The target is a DUF1987 domain-containing protein from Bacteroidota, or possibly one domain of it: MDDLFLKKTFNSPEVEFLADTGELSMAGRSIPEDPGEFYDRLIEWIKDYFVNPANKTVLSIKLEYINSGSSKYLLELLRIMKINHENGKQVHVKWYFEDGDESIQELGQHYEQTVQLPFEHIEYS

The starting design is a 63-residue minibinder: RNAEDPSSTPEGIRLGLNIVPLFAFLYKRDGDERVIDDMKDVLRDYGYSEEFVEELEKILLSQ

Computed backbone of the complex, before any changes:
Amino acid sequence: MDDLFLKKTFNSPEVEFLADTGELSMAGRSIPEDPGEFYDRLIEWIKDYFVNPANKTVLSIKLEYINSGSSKYLLELLRIMKINHENGKQVHVKWYFEDGDESIQELGQHYEQTVQLPFEHIEYS
Amino acid sequence: RNAEDPSSTPEGIRLGLNIVPLFAFLYKRDGDERVIDDMKDVLRDYGYSEEFVEELEKILLSQ
């Protein structure tokens, strides 16, 4: 299947989903006016990807900010990861937060508690 | 997508309860009533009954 590449904008993160390696990444800000328009493509891609995934799937999330409308779609992405993890797929999440950004750090902890996937919380400067 | 209500199992009850703190955090951060609607939409998509969704809404609002 084809990789998914979306360029970063002021209101939407860069997306790089690499099917052959299972390296999936999002980076930037997620404040779109229509979060469903942005996230539906990611959700459809990841559903198709898990039909025949790489040996290990790592989702890296590096968000400077995410609005509440986007947060429910990110939960849907993580739930797809969770369902496949329960079905024996090797799945891992890397949650990046900037040093001093307690809001993003705490958000990652809430996502981890909600979906119960293997998370690594990574501080950066 | 089961026809069965997830709240009929201990695991489904735990999942529903674990969703609340995430949306409570977002509600406190943003002060936006749409956050509550988003949580209810997620729960409905997961197949929870309206009765259970309303109970979780009460929990969110009570902190």
């Amino acid at each position: 299947m084809d990789d998914l590449f979306l360029k970063k904008t002021f209101n939407s993160p860069e997306v790089e989903f690499l099917a052959d390696t299972g390296e999936l990444s999002m980076a930037g800000r997620s404040i779109p006016e229509d979060p469903g328009e942005f996230y539906d493509r990611l959700i459809e891609w990841i559903k198709d990807y898990f039909v025949n995934p790489a040996n290990k799937t790592v989702l890296s999330i590096k968000l400077e900010y995410i609005n509440s409308g986007s947060s429910k779609y990110l939960l849907e992405l993580l739930r797809i990861m969770k369902i496949n993890h329960e079905n024996g797929k090797q799945v891992h999440v890397k949650w990046y937060f900037e040093d001093g950004d307690e809001s993003i750090q705490e958000l990652g902890q809430h996502y981890e508690q909600t979906v119960q996937l293997p998370f690594e919380h990574i501080e950066y400067s | 997508r089961n026809a069965e209500d997830p709240s009929s199992t201990p695991e489904g009850i735990r999942l529903g309860l674990n969703i609340v703190p995430l949306f409570a955090f977002l509600y406190k951060r943003d002060g936006d009533e749409r956050v509550i609607d988003d949580m209810k939409d997620v729960l409905r998509d997961y197949g929870y009954s309206e009765e259970f969704v309303e109970e979780l809404e009460k929990i969110l609002l009570s902190q």

The site comprises a target loop (Tyr65 to Asn67) and two helical stretches. One carries Ser68, Leu75 and the basic Lys72 and Arg79; the other runs from Ser103 through Leu107, His110 and Tyr111 to Thr114. Every residue cited from position 65 upward belongs to the target, and every mutation is in the binder. All structures and effects on binding are computed, not measured.

## Variant 1

Pro21 to Ala and Phe25 to Val, both in the binder's first helix, are together predicted to boost binding. Ala21 rests against target His110, which proline only grazed, while Val25 keeps Ser103 but gives up Glu106, Leu107 and His110. Removing proline may regularize the helix, though neither mutation is tested alone. This variant becomes the parent sequence.

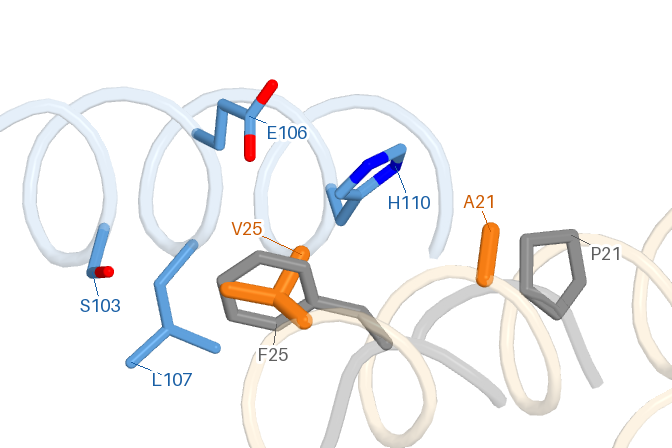
Phe25 to Val and Pro21 to Ala (old side chains gray, new orange) beside target Ser103, Glu106, Leu107 and His110 (blue). Here and below, any dashes link polar atoms that lie close in one sampled model; some don't hold up in repeat predictions, and the text doesn't count them.

## Variant 2

With Arg14 to Ile and Asp38 to Ser, predicted affinity is about the same, so the parent sequence stays. Position 14 has no stable target contact either way. In the second helix, Ser38 preserves aspartate's hydrogen bond to target Ser68 but loses the bond to the Gly69 backbone and the Lys72 salt bridge, suggesting that those two are dispensable here.

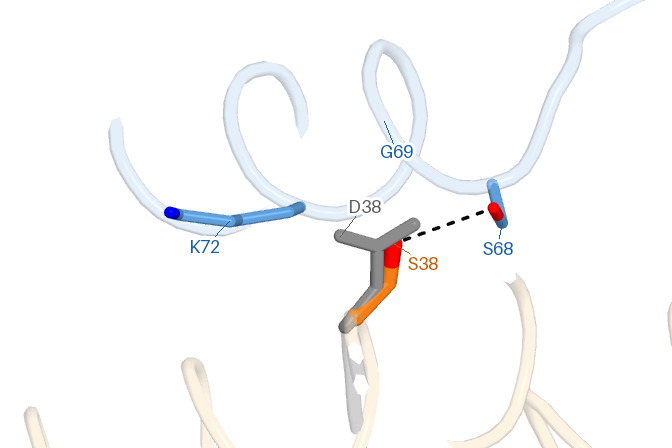
Asp38 to Ser beside target Ser68, Gly69 and Lys72.

## Variant 3

Leu15 to Ile, Leu26 to Arg and Val42 to Leu rank far lower. The binder can no longer be placed reliably on the target. Leu26 had nestled against target Ser68 and Leu107, where a long, charged side chain plausibly fits poorly, although the other mutations also alter interface positions.

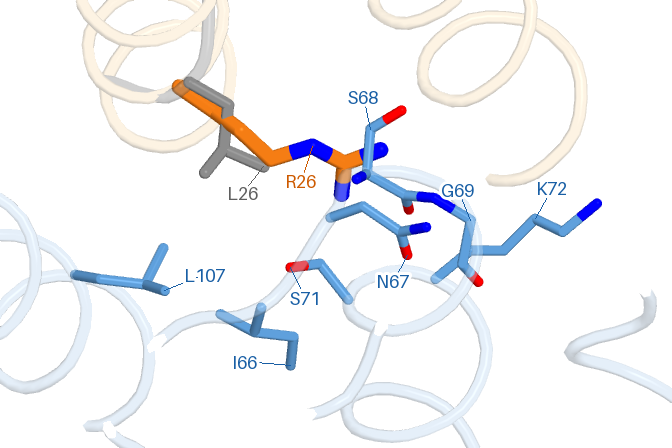
Leu26 to Arg, overlaid on the parent pose, near target Ser68, Lys72 and Leu107.

## Variant 4

Arg29 to His with Val35 to Phe is predicted to diminish binding sharply. Arg29 had hydrogen-bonded to target Tyr65 and the Ile66 backbone, whereas the shorter histidine holds no lasting contact. Phe35, despite its bulk, only brushes Ser68, against which valine sat closely.

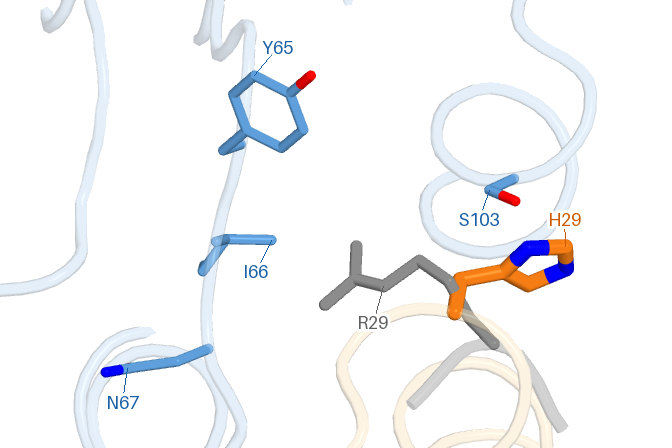
Arg29 to His beside target Tyr65, Ile66 and Asn67.

## Variant 5

Combining Arg29 to Asn with Tyr46 to Phe lowers predicted affinity. Asn29 trades the target loop for a hydrogen bond to Ser103. Phe46 lies against Leu75 and Arg79 but lacks the hydroxyl to hydrogen-bond with the latter. Either polar loss could contribute.

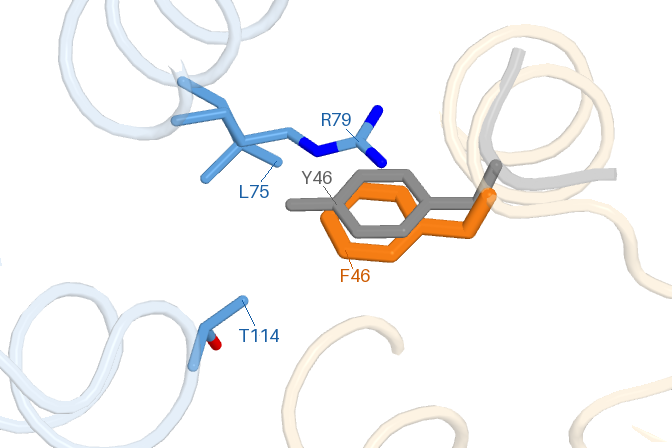
Tyr46 to Phe beside target Leu75 and Arg79.

## Variant 6

The variant carrying Leu22 to Phe, Arg34 to Trp and Asp41 to Glu is far inferior by the score. Phe22 retains target Leu107, His110 and Tyr111 and adds Ser71 and Leu75, but binder Ala21 leaves His110 and Phe23 leaves Ser68. Position 34 stays marginal and Glu41 keeps the Lys72 salt bridge, so the larger ring at 22 may be unsettling its neighbors.

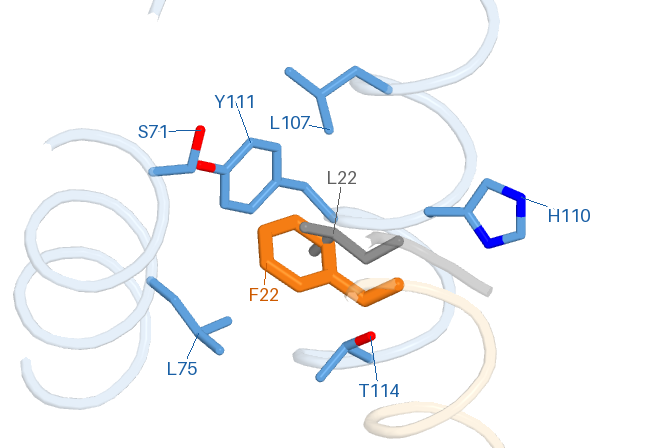
Leu22 to Phe among target Leu75, Leu107, His110 and Tyr111.

## Variant 7

Phe23 to Thr and Asp45 to Trp make the design much less likely to bind, by the model. Neither new residue engages the target consistently, whereas Phe23 had leaned on Ser68 and Asp45 had skimmed Arg79. Binder Asp38 also loses its Lys72 salt bridge, hinting at a wider disturbance.

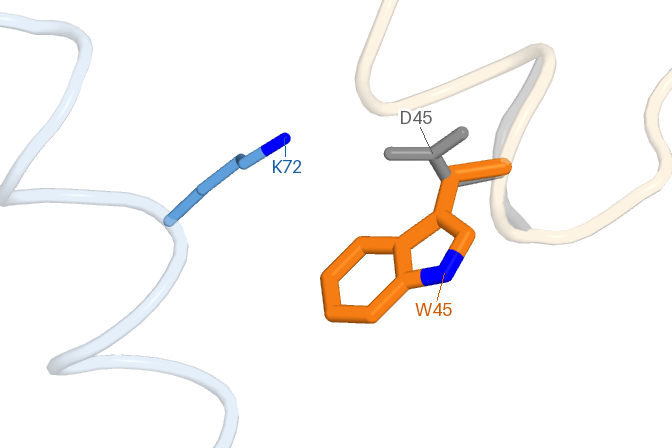
Asp45 to Trp near target Lys72, with the parent overlaid on the variant's pose.

## Variant 8

After Leu15 to Gln and Asp38 to Gly, predicted affinity is much lower. The polar Gln15 scarcely reaches target Thr114, leucine's packing partner. Gly38 loses all of aspartate's contacts, including the Ser68 hydrogen bond that serine preserved, and its flexibility may also weaken the second helix.

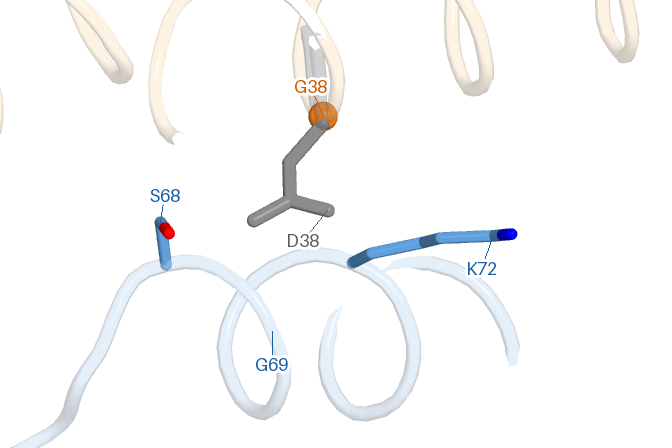
Asp38 to Gly beside target Ser68, Gly69 and Lys72.

## Variant 9

Arg14 to Gln, Ile36 to Pro and Glu55 to Ile, one in each binder helix, together rank higher. None of these positions contacts the target steadily before or after, so the contacts do not explain the gain. All three mutations pass into the new parent sequence.

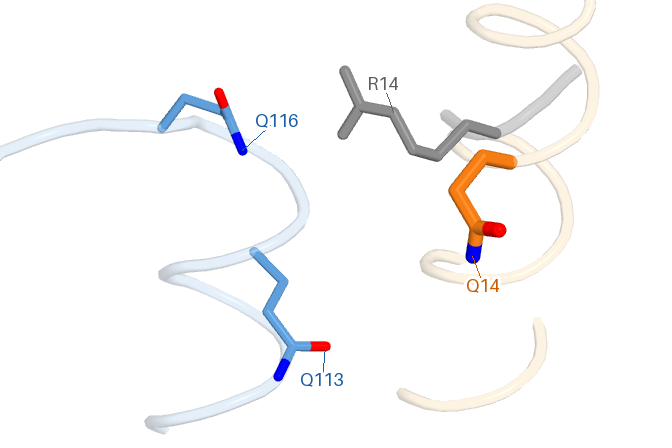
Arg14 to Gln, shown with target Gln113 and Gln116.

## Variant 10

Leu15 to Asn, Ile19 to Leu and Asp41 to Asn are predicted to diminish binding greatly. Leu19 gains packing against target Leu75 and Thr114, but Asn15 largely lets go of Thr114. Neutral Asn41 cannot form a salt bridge with Lys72, and the bridge from binder Asp38 disappears too, depriving the lysine of both partners.

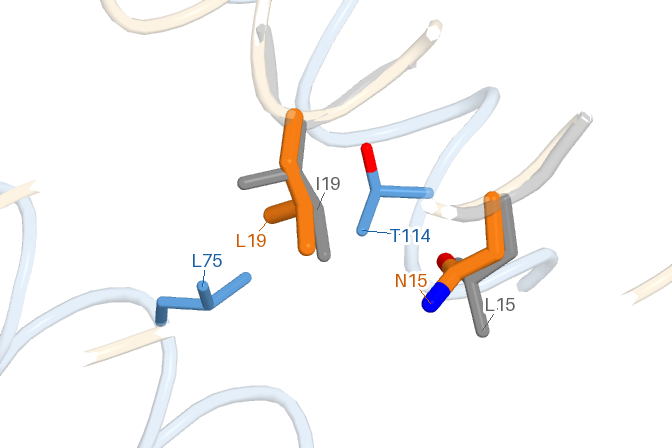
Ile19 to Leu and Leu15 to Asn beside target Leu75 and Thr114.

## Variant 11

Pairing Leu15 to Gln with Leu22 to Phe gives a design that ranks far lower. Gln15 replaces packing against target Thr114 with a hydrogen bond to its backbone. Phe22 again extends to Ser71 and Leu75 while binder Ala21 and Phe23 lose their former partners. A broader footprint need not mean a better fit.

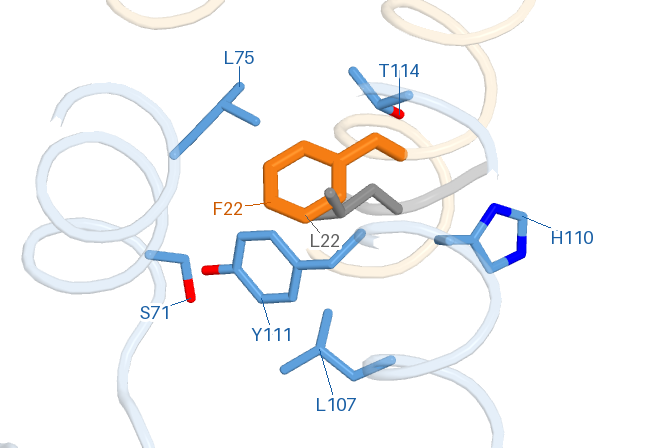
Leu22 to Phe among target Ser71, Leu75, Leu107 and His110.

## Variant 12

Ala21 to Glu with Asp41 to Glu is inferior by the score. Glu21 still lies against target His110, and Glu41 keeps the Lys72 salt bridge while adding packing there. The contacts offer no clear reason for the decline.

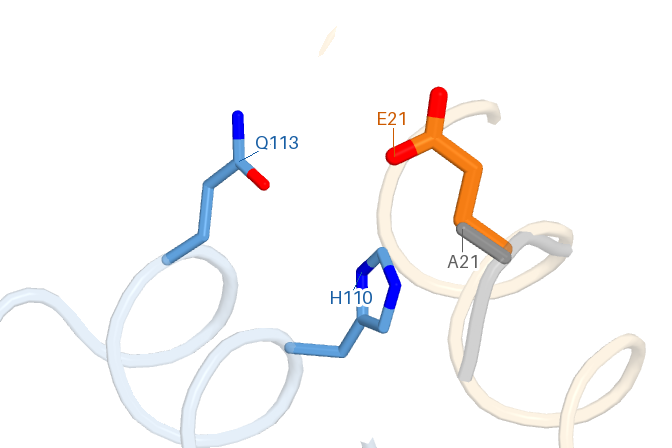
Ala21 to Glu beside target His110 and Gln113.

## Variant 13

With Asp38 to Gln and Val42 to Glu, the model finds binding far less likely. Gln38 holds target Ser68 but not Gly69 or Lys72, much as the tolerated serine did, which casts suspicion on Glu42. It puts a charge against hydrophobic Leu75 and loses valine's contact with Lys72, while binder Asp41 also loses its salt bridge.

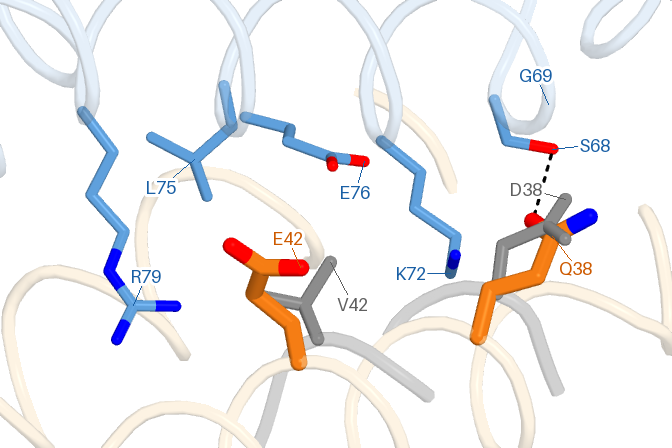
Asp38 to Gln and Val42 to Glu beside target Ser68, Lys72 and Leu75.

## Variant 14

Phe23 to Leu and Arg34 to Lys lower predicted affinity substantially. Leu23 only grazes target Ser68 and Ser71, and position 34 loses an already faint contact. Binder Leu15, Leu26 and Val35 each shed packing as well, so the aromatic ring may help organize the surrounding interface.

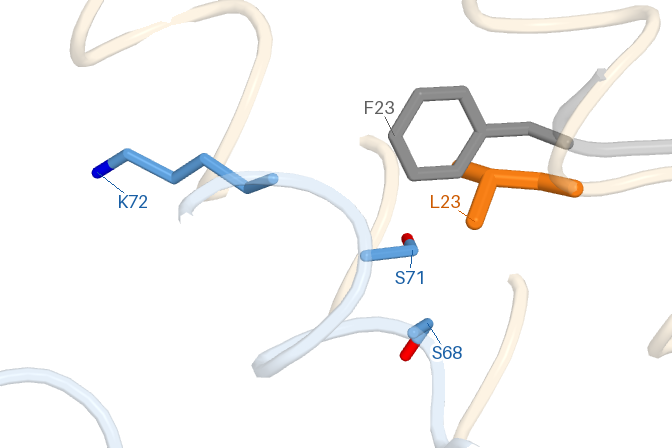
Phe23 to Leu beside target Ser68, Ser71 and Lys72.

## Variant 15

The combination of Phe23 to Met and Asp38 to Ala ranks much lower. Flexible Met23 gives up target Ser68 for a glancing contact with Ser71. Ala38 still touches Ser68, but its methyl group supplies neither aspartate's hydrogen bonds nor its salt bridge.

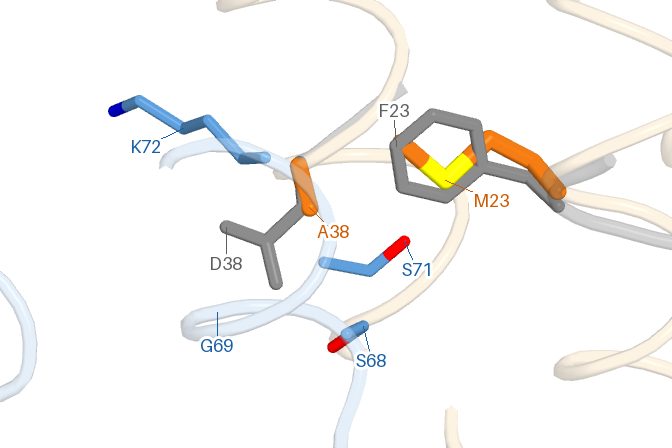
Asp38 to Ala and Phe23 to Met beside target Ser68, Ser71 and Lys72.

## Variant 16

Leu26 to Phe, Val35 to Ile and Asp45 to Glu are predicted to diminish binding. Phe26 spreads onto target Ile66, Asn67 and Ser71 as neighboring contacts rearrange, and Ile35 keeps Ser68. Glu45 comes close to target Glu76, so charge repulsion, crowding at position 26 or both may be responsible.

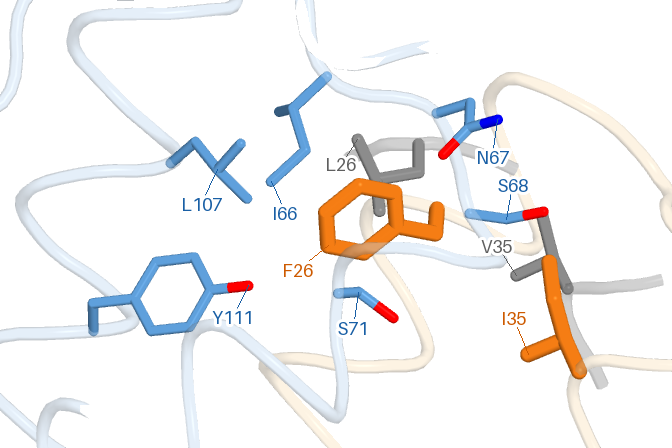
Leu26 to Phe and Val35 to Ile beside target Ile66, Ser68 and Leu107.

## Variant 17

Ala21 to Leu, Leu22 to Ala and Leu26 to Lys yield a design far inferior by the score. No dependable binding arrangement emerges. Both original leucines had touched target Leu107, and shortening one while charging the other probably dismantles this hydrophobic patch.

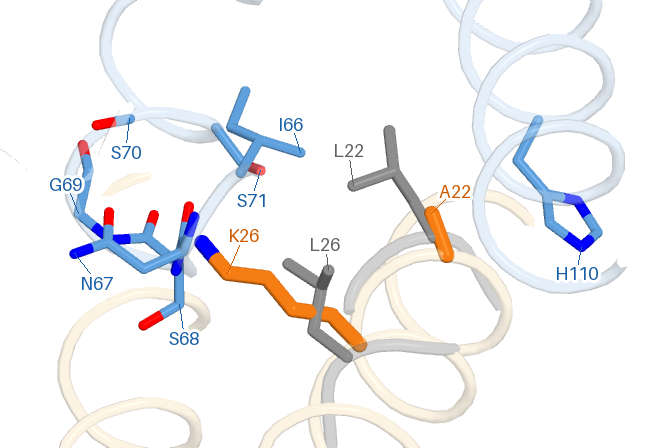
Leu26 to Lys and Leu22 to Ala, overlaid on the parent pose, near target Ser68, Ser71 and His110.

## Variant 18

With Asn18 to Glu and Arg29 to Lys, predicted affinity is lower. Position 18, previously peripheral, gains a hydrogen bond to target His110. Lys29 touches Tyr65 and Ser103 but lacks arginine's hydrogen bonds to the loop, suggesting that positive charge alone does not replace the guanidinium group.

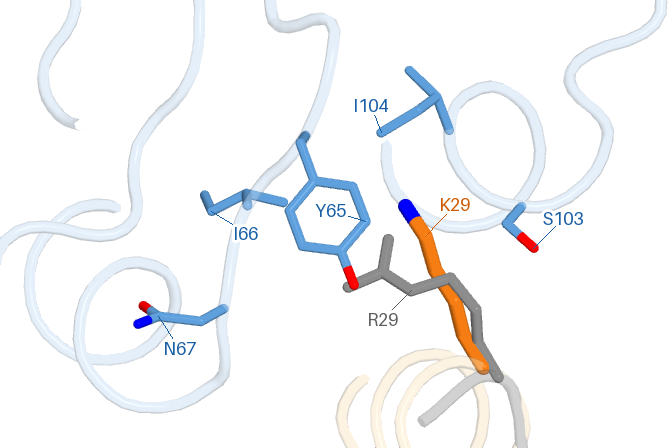
Arg29 to Lys beside target Tyr65, Ile66 and Ser103.

## The resulting design

The best design is variant 9, which ranks far higher than the start and carries Arg14 to Gln, Pro21 to Ala, Phe25 to Val, Ile36 to Pro and Glu55 to Ile: RNAEDPSSTPEGIQLGLNIVALFAVLYKRDGDERVPDDMKDVLRDYGYSEEFVEILEKILLSQ

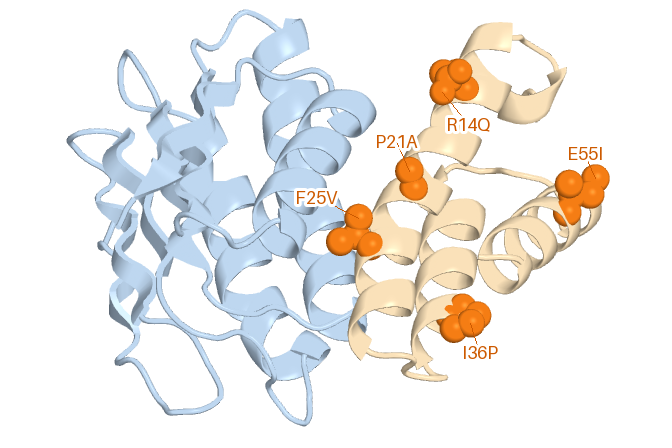
The final complex, with the target pale blue, the binder pale orange and side chains that differ from the start as orange spheres.

Because mutations always come in groups, preferences at single positions are inferences. On the binder's first helix, the predictions favor a closely fitted hydrophobic face: Leu15 against target Thr114, Leu22 and Leu26 around Leu107, aromatic Phe23 against Ser68, and compact residues at 21 and 25. Arg29 is preferred for hydrogen bonding to the target loop, where binder Asp30 also bonds to Tyr65.

On the second helix, they favor a short side chain at 38 that hydrogen-bonds to target Ser68, aspartate at 41 opposite Lys72, nonpolar Val42 against Leu75, and Tyr46 alongside Arg79. They disfavor designs with polar residues at 15, larger rings at 22 or 26, charge at 26 or 42, replacements for Phe23 or Arg29, or an acid at 45 that reaches toward target Glu76.